The target is an adhesin from the Azotobacter group.

Target sequence: MALMALLFSAGTLADNDIRLRNMQLITMSHKTYLQGTGVNISGHDLENVAIDLDILKAGQVVGSRIAEARAIGADEAWRIWLPIDIAGSDGFRVRNIRSTRATSEGTAAH

Starting nanobody sequence: EVQLVESGGGVVQPGRSLRLSCAASGFFIEYYGMHWVRQAPGKGLEWIGNIKVEGGTKYNPSLKSLVTISRDDSTNTLYLQMNSLRAEDTAIYYCARGKGASGRYDYWGKGTLVTVSS

Predicted starting complex, target first:
């Protein structure tokens, strides 16, 4: 599996199945969160989505976190809101994005 | 609670334009593919087109030159612009929220009637 490292703290990040938008670290009340939006661009329903993250302080990896989503349908987005309990963290790097394709059978509507 | 409420229908003369609105509540439309469909009297459902999460649009080829779909994420509202209306465009128009890859919709509005009459 190829390691994908991205040094940006904001902006758009994409791979074949998931595009990440507006990913940033936010500090509120002395707590730091990683927030953003994930978009399923694969054309398939995805399950067990996991975004493996390195957490950085002054350019050094000081921890890792996983942002997860259980099931995201094709052409759907979800909000990423992940607490980061590492003091002084000021960056992040997406190391890997994992998911599995689900069956195309979903809720029938008509 | 998810709701979709269409508005802007009415009686219009052939050749005129009309813009329909779909007000969404209970979810953010920017997180889903959104669709317009219609049903003419005595006929089945006809897909008009969609707008994807990332803003791209796709249209029924038979209607492509006559319709434009847009949305305003700040007001959570989906729009359908229709031009050069014809009598065969008389129908109930629905907005619908897409559900995954199956080509299905999990929520629909109640519809708004458009009547094109000379």
């Amino acid at each position: 599996m190829a390691l994908m490292a991205l040094l940006f703290s904001a902006g758009t990040l994409a791979d074949n199945d998931i595009r990440l938008r507006n990913m940033q670290l936010i500090t509120m009340s002395h707590k730091t969160y990683l927030q953003g939006t994930g978009v399923n661009i694969s054309g398939h329903d995805l399950e067990n989505v996991a975004i493996d993250l390195d957490i950085l302080k002054a350019g050094q990896v000081v921890g890792s976190r996983i942002a997860e989503a259980r099931a995201i349908g094709a052409d759907e987005a979800w909000r990423i809101w992940l607490p980061i309990d590492i003091a002084g963290s000021d960056g992040f790097r997406v190391r890997n994005i994992r998911s599995t394709r689900a069956t195309s059978e979903g809720t029938a509507a008509h | 609670e998810v709701q979709l409420v269409e508005s802007g229908g009415g009686v219009v003369q052939p050749g005129r334009s009309l813009r329909l609105s779909c007000a969404a509540s209970g979810f953010f439309i920017e997180y889903y593919g959104m669709h317009w469909v219609r049903q003419a009297p005595g006929k089945g459902l006809e897909w008009i087109g969609n707008i994807k999460v990332e803003g791209g649009t796709k249209y029924n080829p038979s209607l492509k030159s006559l319709v434009t779909i847009s949305r305003d994420d700040s007001t959570n509202t989906l729009y359908l612009q229709m031009n050069s209306l014809r009598a065969e465009d008389t129908a109930i128009y629905y907005c619908a929220r897409g559900k995954g890859a199956s080509g299905r919709y999990d929520y629909w509005g109640k519809g708004t009637l458009v009547t094109v009459s000379s």

Every effect comes from comparing modelled interfaces, so structures and outcomes alike are computed, not measured.

Round 1. What does Gly33Ser + Glu54Leu do to the starting binder? Gly33, in CDR1, forms a backbone-to-backbone hydrogen bond with target Asp75. Glu54, in CDR2, rests against target Val39 and forms a salt bridge with target Arg19.

Prediction: The pair is expected to hurt badly, so the start remains the baseline. The variant has no reliable placement on the target. Serine may crowd a close backbone approach, and leucine cannot pair with a charge, but the two effects are not separated here.

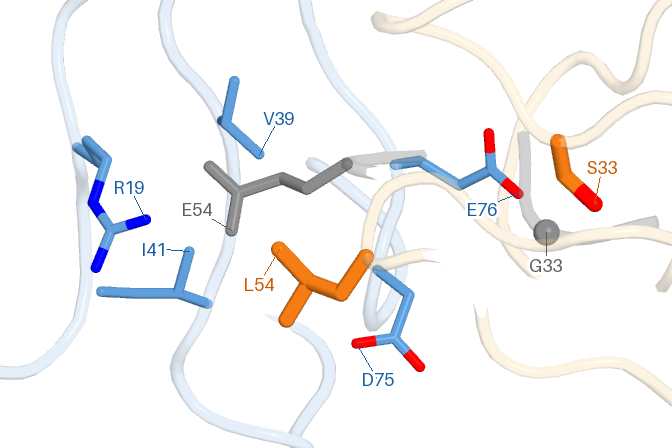
Glu54Leu and Gly33Ser with target Arg19, Val39, Asp75 and Glu76; in close-ups, old side chains are gray, new ones orange and target residues blue. Each close-up shows one of several predicted models, with close polar atoms joined by dashes; some don't hold up in repeat predictions, and the text doesn't count them.

Round 2. How does Tyr31Arg + Lys52Asp + Gly98Ala + Tyr105Leu fare? Binder Tyr31 bonds to the backbone of target Ala77 and lies against Ala77, Trp78 and Arg79. Binder Lys52 meets target Asp75, Gly98 grazes target Glu76, and Tyr105 has no lasting contact.

Prediction: These swaps are expected to hurt greatly, and the new contacts are uncertain. Charge repulsion is one plausible cause, since arginine arrives near target Arg79 and aspartate near target Asp75.

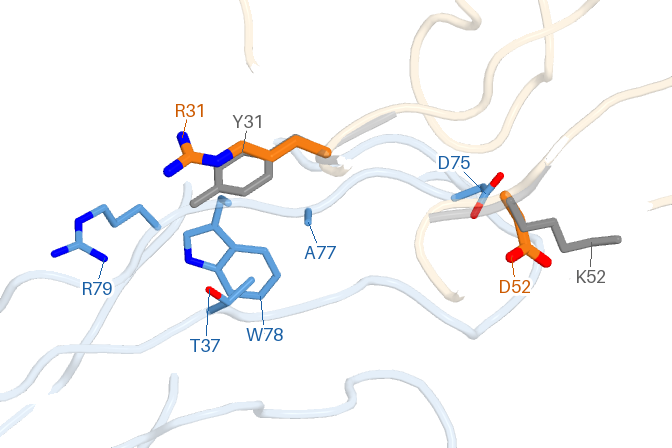
Tyr31Arg and Lys52Asp, overlaid on the earlier design's pose, with target Asp75, Ala77, Trp78 and Arg79.

Round 3. What follows from Val53Phe + Gly100Asn + Arg104Met + Tyr105Val? In CDR2, Val53 nestles against target Val39, Asp75 and Glu76, its backbone bonding to Asp75. In CDR3, the Gly100 backbone bonds to target Glu76, while Arg104 and Tyr105 make no consistent contact.

Prediction: The set is expected to hurt severely, leaving no dependable model of the complex. Phenylalanine may be too large for valine's space, or asparagine may disturb the loop at the glycine.

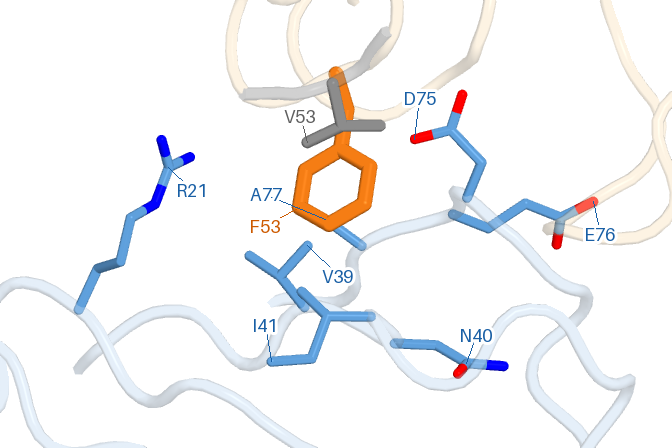
Val53Phe, overlaid on the earlier design's pose, with target Val39, Ile41, Asp75 and Glu76.

Round 4. What about Gly33Tyr alone? It puts an aromatic ring where the binder's backbone pairs with that of target Asp75.

Prediction: This swap is expected to hurt a great deal, and the binder no longer settles into a clear position. Together with round 1, it suggests that the chains approach too closely here to leave room for a side chain.

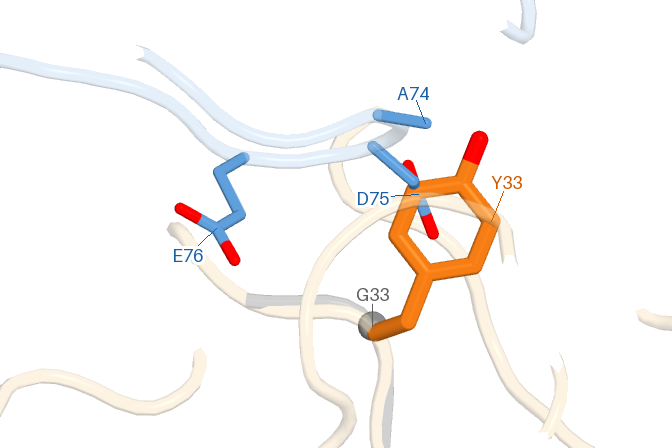
Gly33Tyr, overlaid on the earlier design's pose, with target Ala74, Asp75 and Glu76.

Round 5. What does Tyr31Leu do? This CDR1 tyrosine lies along the target strand carrying Ala77, Trp78 and Arg79, with a backbone hydrogen bond to Ala77.

Prediction: Leucine is expected to help, and it joins the baseline. It keeps the backbone bond and the contacts with target Ala77 and Arg79, but gives up Trp78. Next door, binder Glu30 gains a salt bridge with target Arg79. The smaller side chain may let those charges meet while still covering the strand.

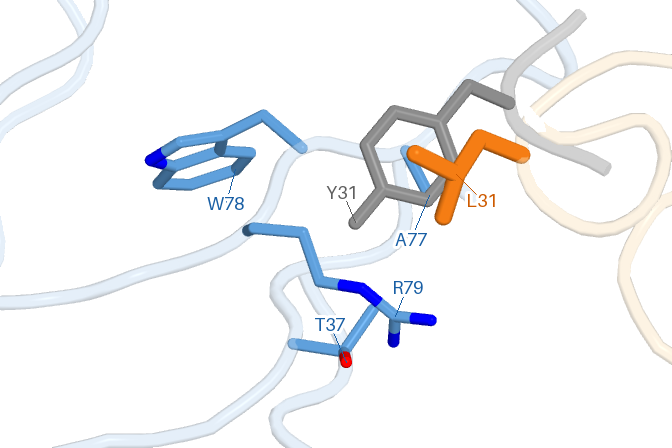
Tyr31Leu with target Thr37, Ala77, Trp78 and Arg79.

Round 6. How does the new baseline respond to Gly100Tyr? This CDR3 glycine reaches target Glu76 through a backbone hydrogen bond.

Prediction: Tyrosine is expected to hurt sharply, and no trustworthy arrangement emerges. The ring may not fit, or the loop may need a backbone shape that only glycine adopts easily.

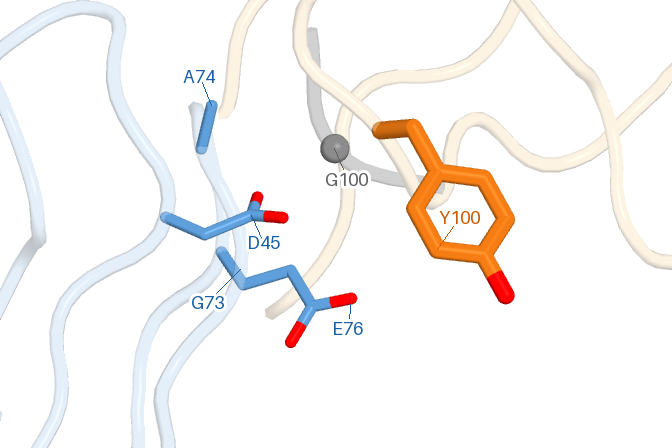
Gly100Tyr with target Asp45, Gly73, Ala74 and Glu76.

Round 7. What comes of Leu31Val + Glu54Leu? Binder Leu31 contacts target Ala77 and Arg79. In this baseline, binder Glu54 touches target Val39 and forms salt bridges with both Arg19 and Arg21.

Prediction: Together they are expected to hurt. Val31 keeps its backbone bond and contact with target Ala77 but no longer reaches Arg79. Leu54 lies against target Arg19, Arg21 and Val39 without the salt bridges. Nonpolar contact probably makes a poor substitute for charge pairing, though the shorter valine may share the cost.

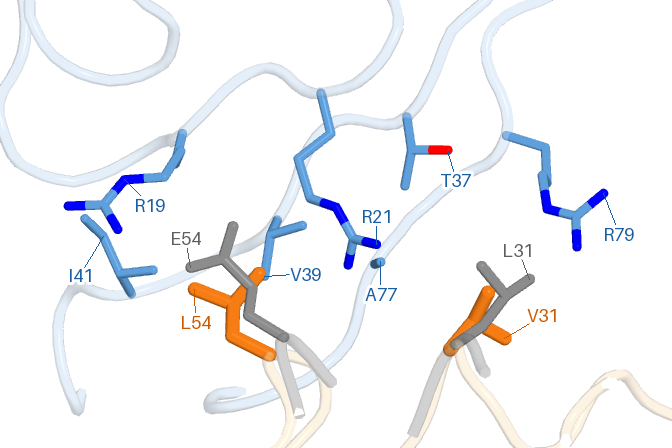
Glu54Leu and Leu31Val with target Arg19, Arg21, Val39, Ala77 and Arg79.

Round 8. Where does Leu31Thr + Gly98Ala lead? Binder Leu31 covers target Ala77 and Arg79, and binder Gly98 only brushes target Glu76.

Prediction: The combination is expected to hurt heavily, with the binder's position left unresolved. Threonine is shorter and more polar than leucine and may cover the strand less well, while alanine could distort CDR3.

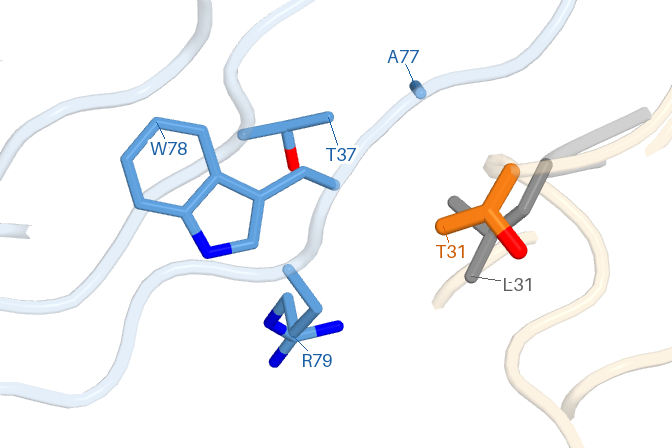
Leu31Thr with target Thr37, Ala77, Trp78 and Arg79.

Round 9. And Leu31Asp + Glu54Leu? These swaps replace the leucine beside target Ala77 and Arg79 and the glutamate paired with target Arg19 and Arg21.

Prediction: This pair is expected to hurt badly, and it yields no credible placement. It differs from the milder round 7 only at binder position 31, so aspartate appears less suitable there than valine. Even with target Arg79 nearby, that spot seems to prefer a nonpolar side chain.

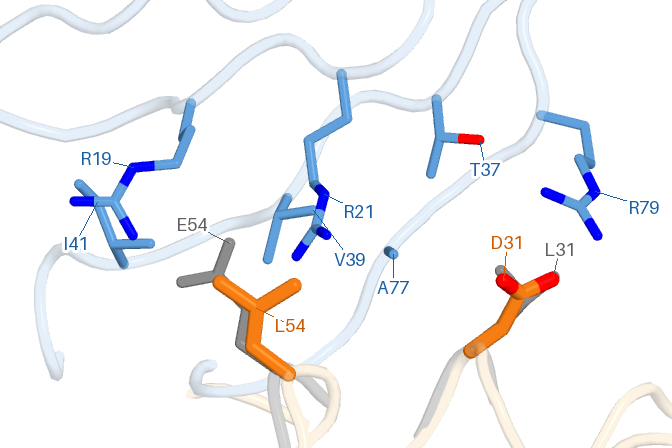
Leu31Asp and Glu54Leu, overlaid on the earlier design's pose, with target Arg19, Arg21, Ala77 and Arg79.

Round 10. What is the effect of Lys52Arg + Gly56Glu, both in CDR2? Lys52 leans on target Asp75, and Gly56 has no regular partner on the target.

Prediction: The pair is expected to help, and both swaps enter the baseline. Arg52 still meets target Asp75, keeping a positive charge beside the acid, while Glu56 forms no lasting contact. The contacts do not explain the gain.

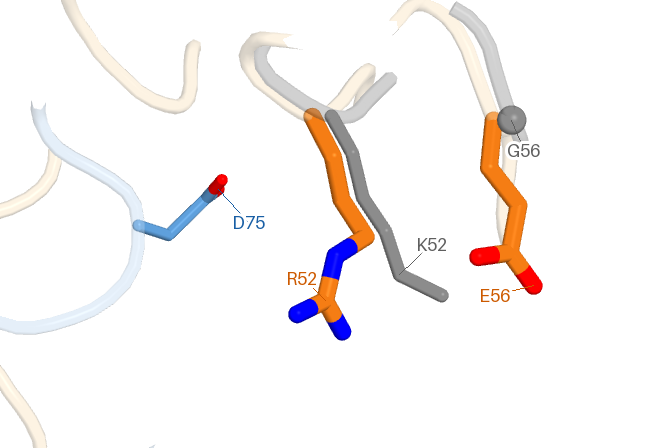
Lys52Arg and Gly56Glu with target Asp75.

Round 11. How does Arg52Lys + Lys58Asn + Lys99Arg + Tyr105Leu compare? Binder Arg52 sits against target Asp75, and binder Lys99 just skims target Glu76. Neither Lys58 nor Tyr105 engages the target consistently.

Prediction: This set is expected to help and is carried forward whole. Arg99 now presses against target Glu76 and forms a salt bridge with it. The restored Lys52 still contacts target Asp75, while Asn58 and Leu105 remain without stable partners. Arginine's broad charged tip is a likely source of the gain, although no variant tests that swap alone.

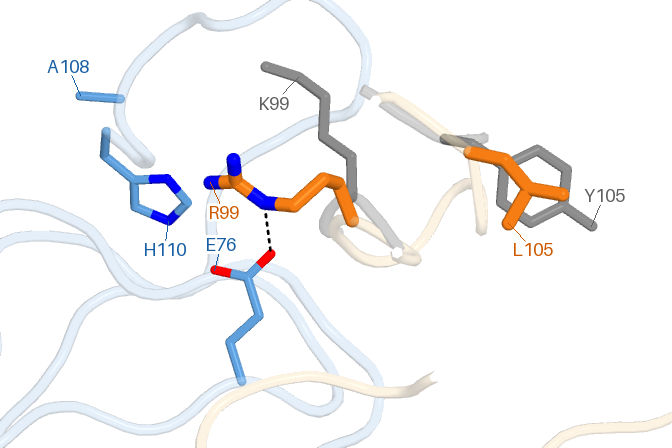
Lys99Arg and Tyr105Leu with target Glu76, Ala108 and His110.

Round 12. What happens with Leu31Asp + Lys52Asp + Glu56Gly + Ala101Gly? In the binder, Leu31 meets target Ala77 and Arg79, Lys52 meets target Asp75, and Glu56 has no fixed contact. The Ala101 backbone bonds to Asp45 in a target loop.

Prediction: These changes are expected to hurt greatly, and the model cannot place the binder reliably. Asp31 removes nonpolar contact, Asp52 may repel target Asp75, and the glycines could loosen their loops. Any of these may contribute.

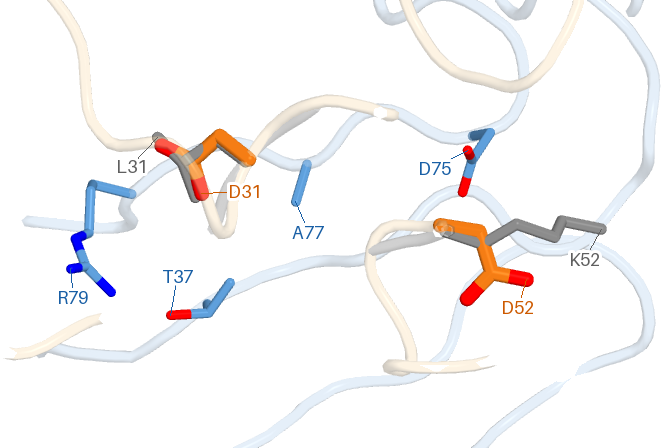
Leu31Asp and Lys52Asp, overlaid on the earlier design's pose, with target Thr37, Asp75, Ala77 and Arg79.

Round 13. What does Leu31Val + Arg99Leu bring? Binder Leu31 rests on target Ala77 and Arg79, and binder Arg99 holds the salt bridge with target Glu76.

Prediction: The two are expected to hurt severely. Val31 keeps leucine's contacts, but Leu99 hardly reaches target Glu76. Binder Gly33 loses its bond to target Asp75, and binder Glu54 parts from target Arg19. Meanwhile, binder Phe28 finds target Arg79, and binder Glu30 gains a backbone hydrogen bond and a salt bridge to target Arg21. This pattern suggests that the binder shifts, perhaps because the Arg99 anchor is gone.

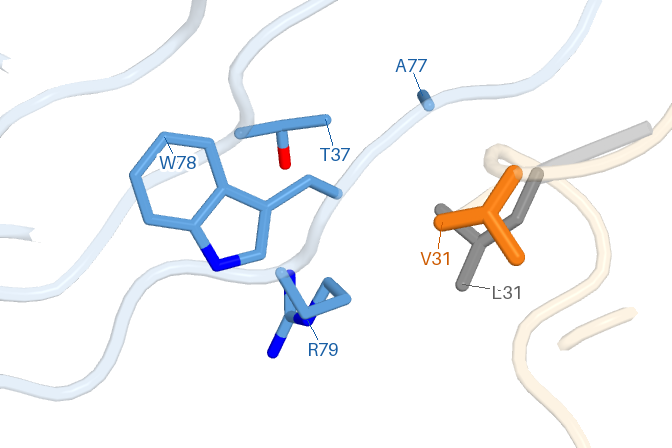
Leu31Val with target Thr37, Ala77, Trp78 and Arg79.

Round 14. How about Glu30Tyr + Val53Arg? Binder Glu30 pairs with target Arg79, and binder Val53 fits against target Val39, Asp75 and Glu76.

Prediction: This pairing is expected to hurt a great deal, and no convincing complex forms in the model. Tyrosine cannot keep the salt bridge. Arginine might seem suited to the nearby acids, but like phenylalanine in round 3, it may be too bulky for position 53.

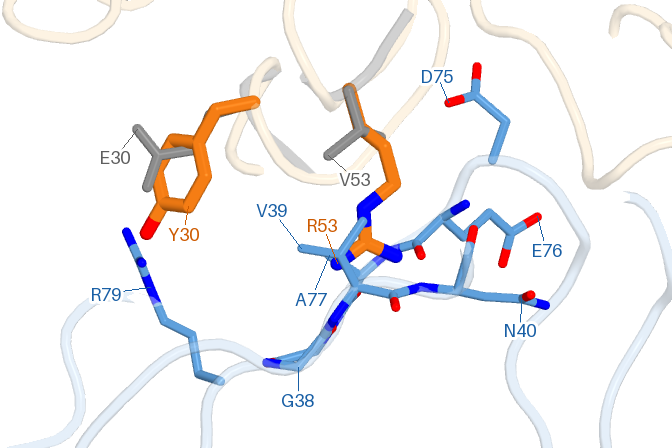
Val53Arg and Glu30Tyr, overlaid on the earlier design's pose, with target Val39, Asp75, Glu76 and Arg79.

Round 15. What results from Leu31Lys + Glu54Phe + Arg99Asn + Gly100His? Binder Leu31 touches target Ala77 and Arg79, and binder Glu54 pairs with target Arg19 and Arg21. In CDR3, Arg99 and Gly100 both engage target Glu76.

Prediction: The group is expected to hurt heavily, leaving the contacts undetermined. It removes charged partners from CDR2 and CDR3, puts a positive charge near target Arg79 and replaces a sensitive glycine, so the cause may well be shared.

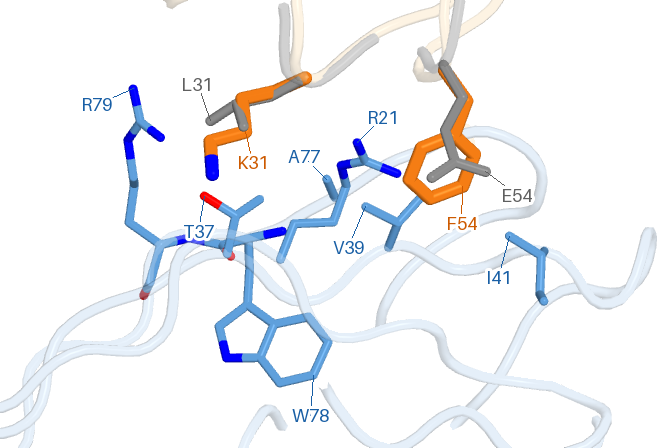
Leu31Lys and Glu54Phe, overlaid on the earlier design's pose, with target Arg21, Val39, Ala77 and Arg79.

Round 16. What does Gly100Leu do by itself? The glycine's backbone bonds to target Glu76, right beside binder Arg99.

Prediction: Leucine is expected to hurt sharply here. The hydrogen bond disappears, and Leu100 finds no lasting contact in its place. The loop probably cannot hold its position against the target while carrying this side chain.

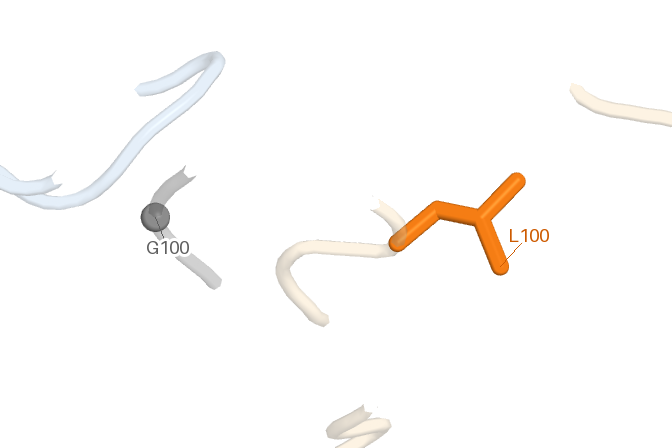
Gly100Leu, with the old binder overlaid on the new pose and no target residue near enough to draw.

Round 17. How does Gly100Val fare? It puts a smaller, branched side chain at the same link to target Glu76.

Prediction: Valine, too, is expected to hurt badly. Val100 touches target Asp75 instead of bonding to Glu76, and binder Ala101 loses its backbone bond to target Asp45. The disturbance appears to spread along CDR3.

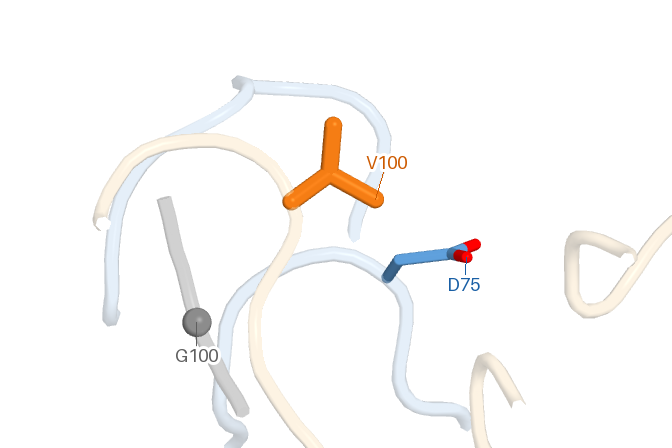
Gly100Val, with the old binder overlaid on the new pose, beside target Asp75.

Round 18. What about Gly100Thr? Threonine resembles valine in shape but brings a hydroxyl group to the position that bonds to target Glu76.

Prediction: The swap is expected to hurt greatly. Thr100 only grazes target Asp45 and Ala74, while binder Arg99 gains backbone bonds to target Ala74 and Asp75, suggesting a rearranged loop. Polar and nonpolar replacements both fare poorly, which points to glycine's small size or backbone freedom as the important property.

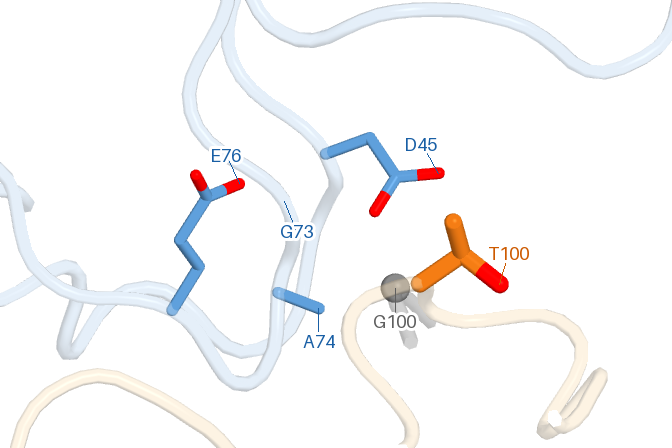
Gly100Thr with target Asp45, Gly73, Ala74 and Glu76.

The best design overall is the baseline from round 11. It carries Tyr31Leu + Gly56Glu + Lys58Asn + Lys99Arg + Tyr105Leu, with position 52 back at lysine. Together these swaps are expected to help greatly relative to the start, and the interface is modelled with confidence.

Final nanobody sequence: EVQLVESGGGVVQPGRSLRLSCAASGFFIELYGMHWVRQAPGKGLEWIGNIKVEGETNYNPSLKSLVTISRDDSTNTLYLQMNSLRAEDTAIYYCARGRGASGRLDYWGKGTLVTVSS

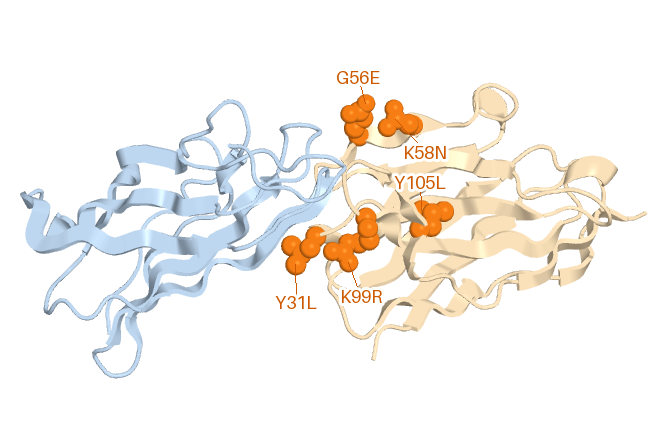
The whole final complex, with the target pale blue, the binder pale orange and side chains that differ from the start as orange spheres.

The predictions favor a binder whose backbone fits closely along the target strand from Asp75 to Arg79. Binder positions 31, 33, 53 and 100 supply the backbone hydrogen bonds, and Ala101 adds a link to target Asp45. The clearest evidence, from single swaps, supports leucine at 31 and glycine at 33 and 100. A compact valine also appears to suit position 53, though its replacements come only in combinations.

Around that core, the predictions favor complementary charges: binder Glu30 with target Arg79, binder Glu54 with target Arg19 and Arg21, binder Arg99 with target Glu76, and lysine or arginine at binder position 52 beside target Asp75. The binder's Glu56, Asn58 and Leu105 have no demonstrated role of their own. The changes to avoid, by these predictions, are side chains at 33 or 100 and, less certainly, bulk at 53, polar or charged residues at 31, an acid at 52, and swaps that give up the salt bridges.